Designing a minibinder against the Homer1 WH1 domain

The target was the WH1 domain of human Homer protein homolog 1, a synaptic scaffold protein that recognizes proline-rich motifs. The site lay across several beta strands and their adjoining loops.

Target sequence: MGEQPIFSTRAHVFQIDPNTKKNWVPTSKHAVTVSYFYDSTRNVYRIISLDGSKAIINSTITPNMTFTKTSQKFGQWADSRANTVYGLGFSSEHHLSKFAEKFQEFKEAA

Starting minibinder, 79 residues long: SLEGYTEEEIGEAIEQFARDLREFYRLIRKMLRDTARGLRDGTMSREEALVMLDMVELNFRQRPQIVREFVAEVKEELQ

The predicted pose of the binder on its target:
Amino acid sequence: MGEQPIFSTRAHVFQIDPNTKKNWVPTSKHAVTVSYFYDSTRNVYRIISLDGSKAIINSTITPNMTFTKTSQKFGQWADSRANTVYGLGFSSEHHLSKFAEKFQEFKEAA
Amino acid sequence: SLEGYTEEEIGEAIEQFARDLREFYRLIRKMLRDTARGLRDGTMSREEALVMLDMVELNFRQRPQIVREFVAEVKEELQ
């Protein structure tokens, strides 16, 4: 909460259906802010998104993670600690590409 | 995989797949209803609605292959 985001964007948040592992289920009804943070206490980069007071993403970036663009406006990454796959739907290909660039940048800094 | 299963077990797998299809359509209907509601009450922008519709399309894109793979597995086991 005391850290400032180092990059933010707007996206719809999805997670893979835990039962089928094949369908994308929205975890936000609207576009929400999705932000990268540097956690100086733990020296890790995190992706955090809040929907109201609820954290719908709290993912620590690890060197074994990969952000994959699966369509022109949708990308995803697996988080083994959260036991889920997060998906983000963007309004434009540019916003998706920028998010993917930052993911790789912070993954390499980790 | 259904290899080595009895006819009763295969029947149960088919019934479970039918239930999975019902749940898939329930998800799609909910996504569409939430989008319609958001547009009508002004809580969802046109841009946000388009993202949700893109995701409906993405979910459906995978469905034919999922069905083909399941049916192929069942047919192989019954042969």

The target's strands offered the rings of H12, F14, W24 and F74, while its loops supplied polar residues such as K22, N23, K29 and H30. The binder met this surface mainly with helix 2, helped by helix 1 and the loop between them. All structures and effects on binding described here were computed, not measured. Each design was made from, and compared with, the best one so far, called the template.

The first design combined M44Q and E47T, and it ranked worse than the template. In the binder's loop, M44 had only grazed target K29 and H30, whereas glutamine hydrogen-bonded to the K29 backbone. On helix 2, threonine lay against target S91 as glutamate had. Binder K30 no longer sat near the like charge of target K29, but binder E48 lost its packing against target H30 and A31. That loss may have outweighed the gains.

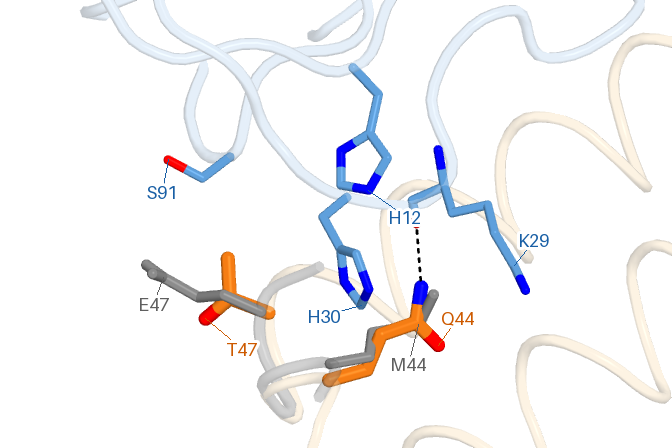
M44Q and E47T, with old side chains in gray, new ones in orange, and target H12, K29, H30 and S91 in blue. Dashes in these pictures mark polar contacts in a single prediction; the discussion ignores those that don't recur across predictions.

With M44L and E48F, predicted binding was about unchanged. Leucine, like methionine, made only glancing contact. Binder E48 on helix 2 had rested against target H12, H30 and A31 and hydrogen-bonded to the A31 backbone. Phenylalanine gave up that bond and spread over target R10, A11, A31, F90 and S91. Elsewhere, the binder gained contact with target K29 and H30 but lost some packing on H12, W24 and F74, which suggested an even trade.

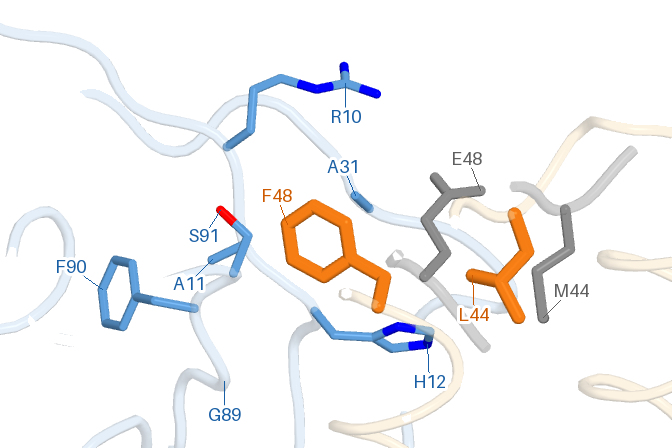
E48F and M44L, shown with target residues including R10, H12, A31 and F90.

A design carrying M44E and Q62Y was inferior by the score. Glutamate at position 44 formed hydrogen bonds to target H12 and H30, but the backbone of binder T43 lost its bond to H30, and binder E47 came away from target S91. On helix 2, Y62 merely brushed target K22, as glutamine had. Both polar replacements of M44 had thus gained bonding while nearby contacts disappeared, so they may have disturbed the loop's fit, although neither was tested alone.

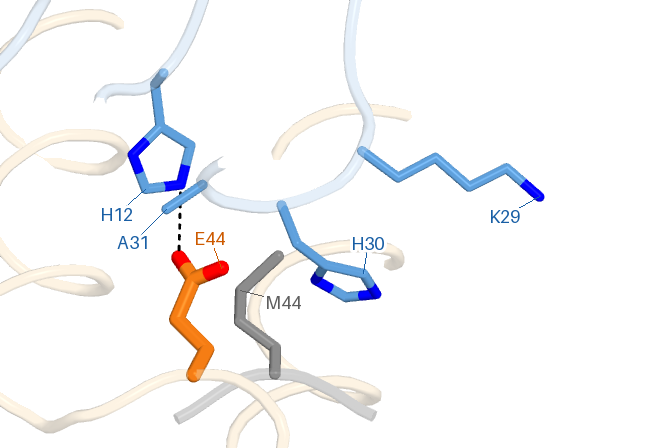
M44E beside target H12, K29, H30 and A31.

L27T together with M55Y was predicted to bind far worse. L27 on helix 1 had leaned on target V25, and M55 on helix 2 had nestled among target F14, W24 and F74. The edited binder could not be placed reliably, so its contacts were unknown. A rigid tyrosine may not have fitted where flexible methionine did, or threonine may have been too short and polar to replace leucine.

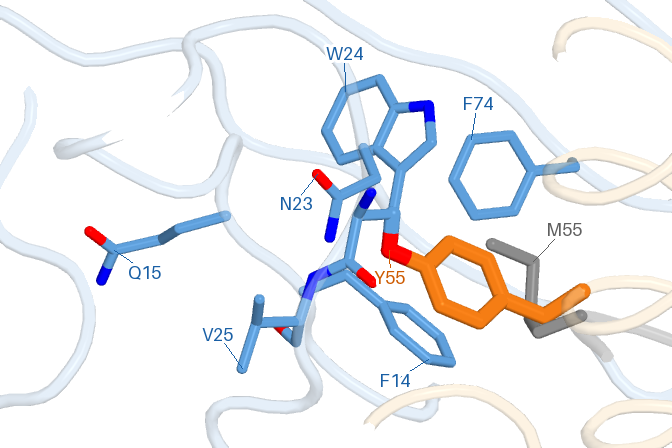
M55Y among target residues including F14, W24 and F74.

Next came D34E and N59Q, and this design ranked better. Position 34 on helix 1 remained at the fringe of target K29. On helix 2, Q59 kept asparagine's packing against target W24 and its hydrogen bond to that residue's backbone. The differences arose elsewhere: binder D54 formed a salt bridge with target K73 and binder V51 reached target S91, while binder M52 and L58 left target F14 and W24, respectively. The longer amide may have let the helix settle differently. Both edits entered the template.

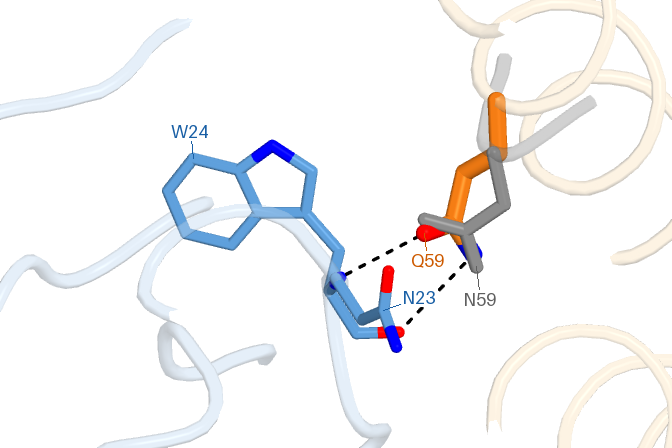
N59Q next to target N23 and W24.

The binder edits E23N and P64A gave a design that was slightly superior by the score. Neither position, on helices 1 and 2 respectively, touched the target consistently before or after, and binder D20 lost contact with target T20. The contacts therefore did not explain the gain. Proline lacks the backbone NH that a helix uses for hydrogen bonding, so alanine may have steadied helix 2. This design became the template.

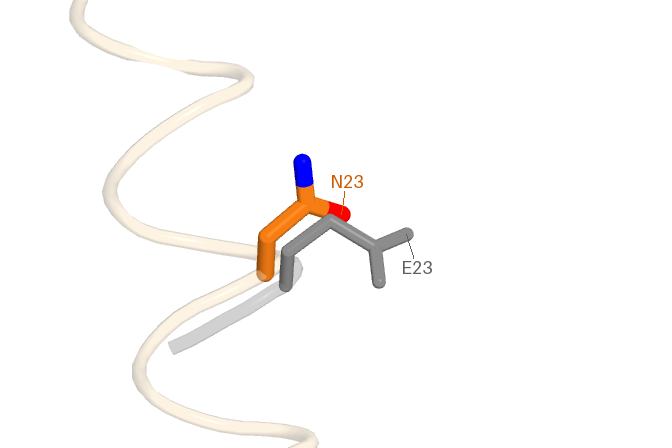
Binder edit E23N, with no target residue near enough to draw.

Adding R26A and V67T left the ranking about the same. Position 26 on helix 1 and position 67 on helix 2 had no lasting contact with the target in either form, which probably made them tolerant. Binder E48 lost its packing against target A31 at no evident cost. The edits were not kept.

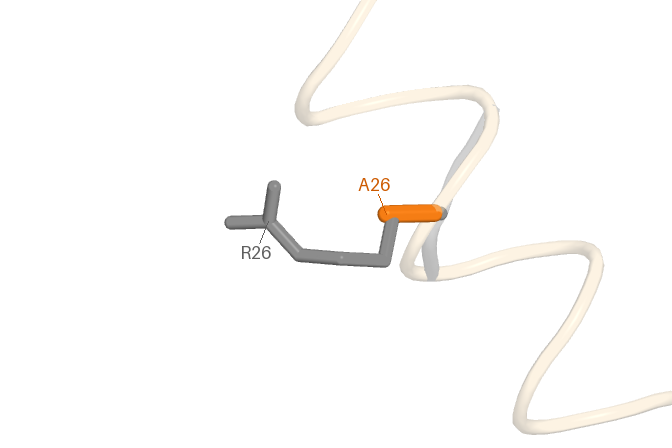
R26A, with no target residue within drawing range.

With Y25A and T43D, the binder was predicted to bind slightly better. Position 25 on helix 1 had no settled target partner either way. In the loop, T43 had hydrogen-bonded to target H30 through its backbone, and aspartate retained that bond while adding one from its side chain. A carboxylate is a good acceptor for a histidine NH, making this a plausible source of the gain, though Y25A could have contributed. Both edits were carried forward.

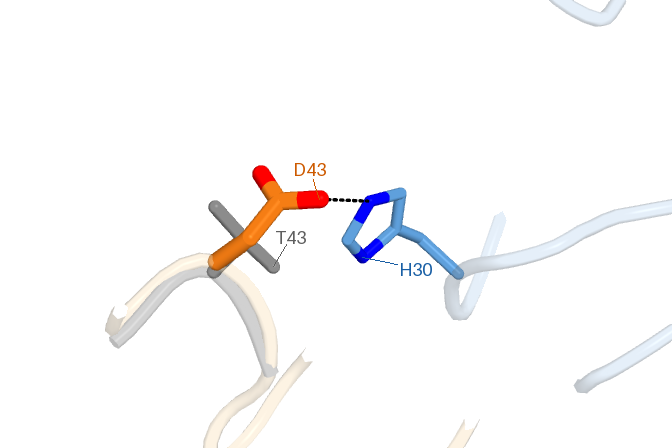
T43D and target H30.

The design with Q59L and R63N ranked far worse. In the template, these helix 2 residues had hydrogen-bonded to the target, Q59 to the backbone of W24 and R63 to N23. No dependable model of the new complex emerged. Leucine's side chain cannot form hydrogen bonds and asparagine has much less reach than arginine, so the pair probably removed polar anchoring from this stretch of helix.

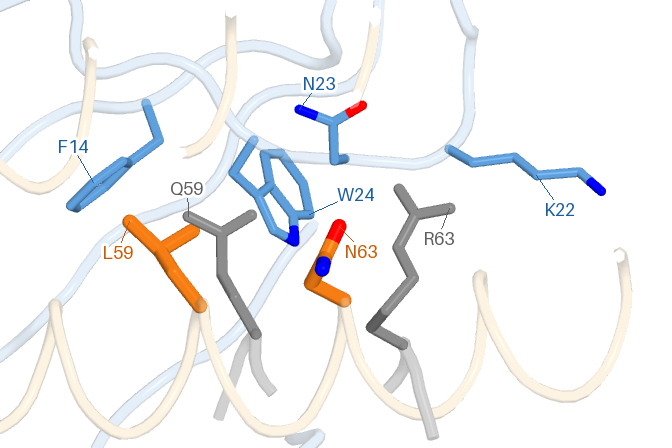
Q59L and R63N with target F14, K22, N23 and W24.

D43Q paired with I66Y was inferior to the template by the score. Glutamine preserved the loop's backbone bond to target H30 but lacked aspartate's side-chain bond. On helix 2, tyrosine lay against target K22 as isoleucine had. Binder R37 also came near target K29, bringing positive charges together. The result was consistent with a preference for a short, acidic residue at position 43, although a cost from Y66 could not be excluded.

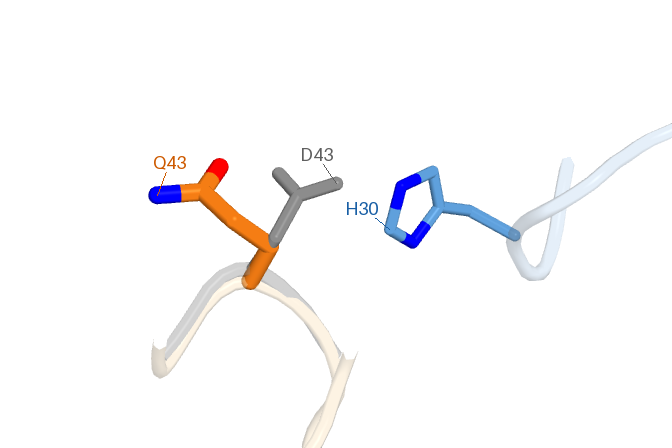
D43Q alongside target H30.

A36G and Q59N produced a design predicted to bind worse. Position 36 on helix 1 made no regular target contact before or after. The restored asparagine still held target W24, but the salt bridge from binder D54 to target K73 vanished, binder L58 left target S71, and binder M52 returned to target F14. This partly reversed the shift seen with N59Q, supporting the idea that amide length influenced how helix 2 sat. Glycine may also have loosened helix 1.

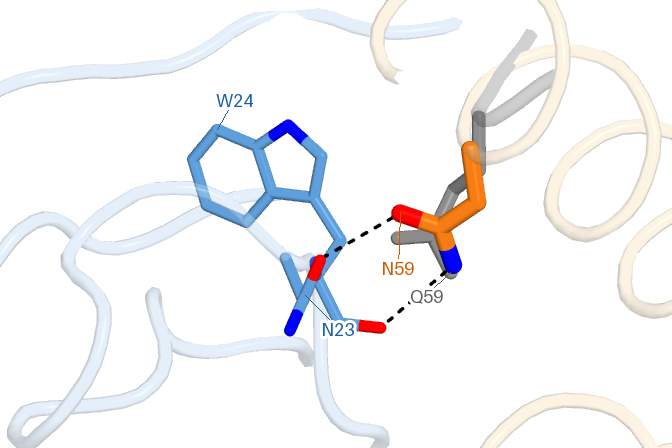
Q59N near target N23 and W24.

When V51I and M52Q were introduced, the design was far inferior by the score. Both helix 2 residues had pressed against target H12, with V51 also meeting target G89 and S91, and M52 meeting target P26. The new arrangement was too uncertain to interpret. Packing against glycine means approaching the backbone closely, so isoleucine may have been too large, while glutamine may have put a polar group where a nonpolar one fitted.

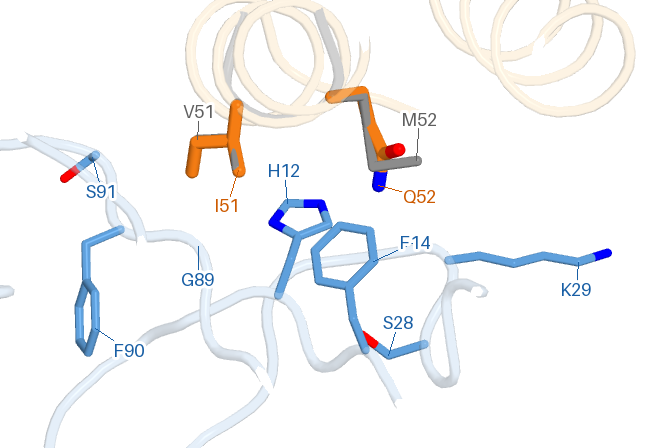
V51I and M52Q with target residues including H12, F14, G89 and S91.

The binder edits F24Y and L27W ranked far worse as a pair. On helix 1, F24 had only skimmed target N23, while L27 had rested on target N23 and V25. No trustworthy placement was found for this design. Tryptophan may have crowded the interface. Since the design with the smaller threonine had also fared badly, position 27 may have suited a medium-sized hydrophobic residue, but each replacement came with another edit.

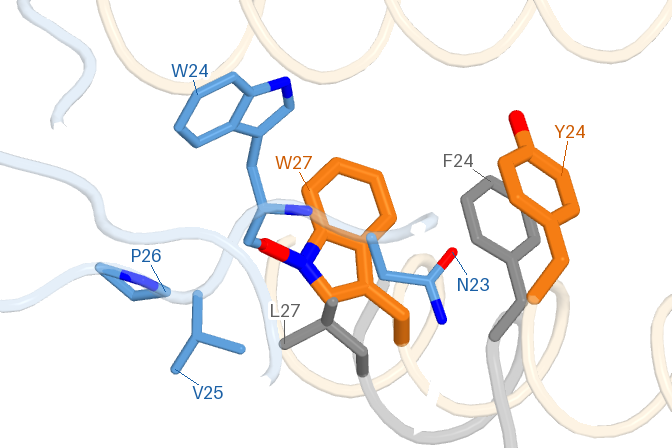
L27W and F24Y facing target N23, W24, V25 and P26.

A design with L58Y and Q62Y was predicted to bind worse. On helix 2, Y58 kept leucine's contacts with target S71 and F74 and added packing and a hydrogen bond to target T70. Binder Q62 by now had a hydrogen bond to target W24, which tyrosine exchanged for packing against K22 and W24. Binder D20 and R63 gained polar contacts with target K22, while binder R37 approached the like charge of target K29. That repulsion or the lost bond may have mattered, but the contacts gave no clear explanation.

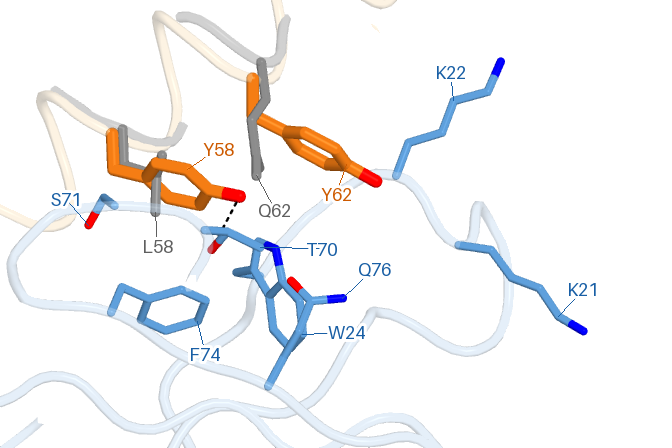
L58Y and Q62Y with target residues including K22, W24, T70, S71 and F74.

The best design overall carried E23N, Y25A, D34E, T43D, N59Q and P64A. It ranked far better than the starting binder, and its interface was predicted with moderate confidence.

Final sequence: SLEGYTEEEIGEAIEQFARDLRNFARLIRKMLRETARGLRDGDMSREEALVMLDMVELQFRQRAQIVREFVAEVKEELQ

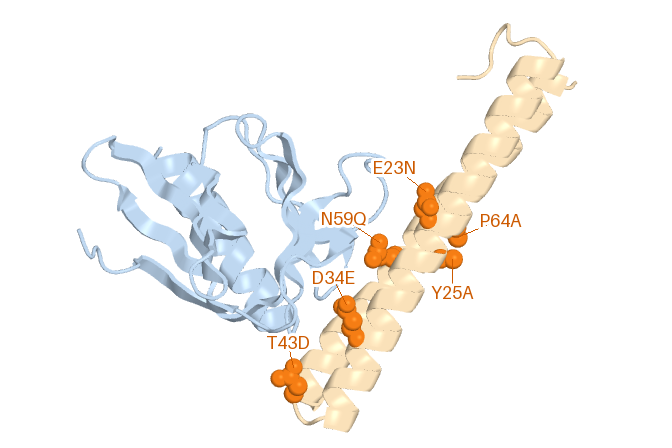
The whole final complex, with the target in pale blue, the binder in pale orange, and side chains that differ from the start as orange spheres.

For this target, the predictions favored a core of aliphatic binder side chains. M55 lay among target F14, W24 and F74, with binder L58 also against F74. Binder V51 and M52 covered target H12, and binder L27 and M31 met target V25 and P26. At the edge, binder I66 rested on target K22.

Around that core, they favored polar side chains of suitable reach. The acidic binder residues D43, E47, E48 and D54 paired with target H30, S91, the A31 backbone and K73, respectively. Glutamines at binder positions 59 and 62 bonded to target W24, and a long donor, R63, reached target N23. Alanine in place of proline at binder position 64 probably suited the helix.

Because edits came in pairs, the warnings about single positions remained inferences. The predictions argued against large aromatics at binder positions 27 and 55, extra bulk at 51 combined with polarity at 52, and removing the hydrogen-bonding reach of 59 and 63 together. Less strongly, they disfavored polar residues at 44, tyrosines at 58 and 62, and glycine within helix 1. Additional contacts alone were no guarantee of better predicted binding.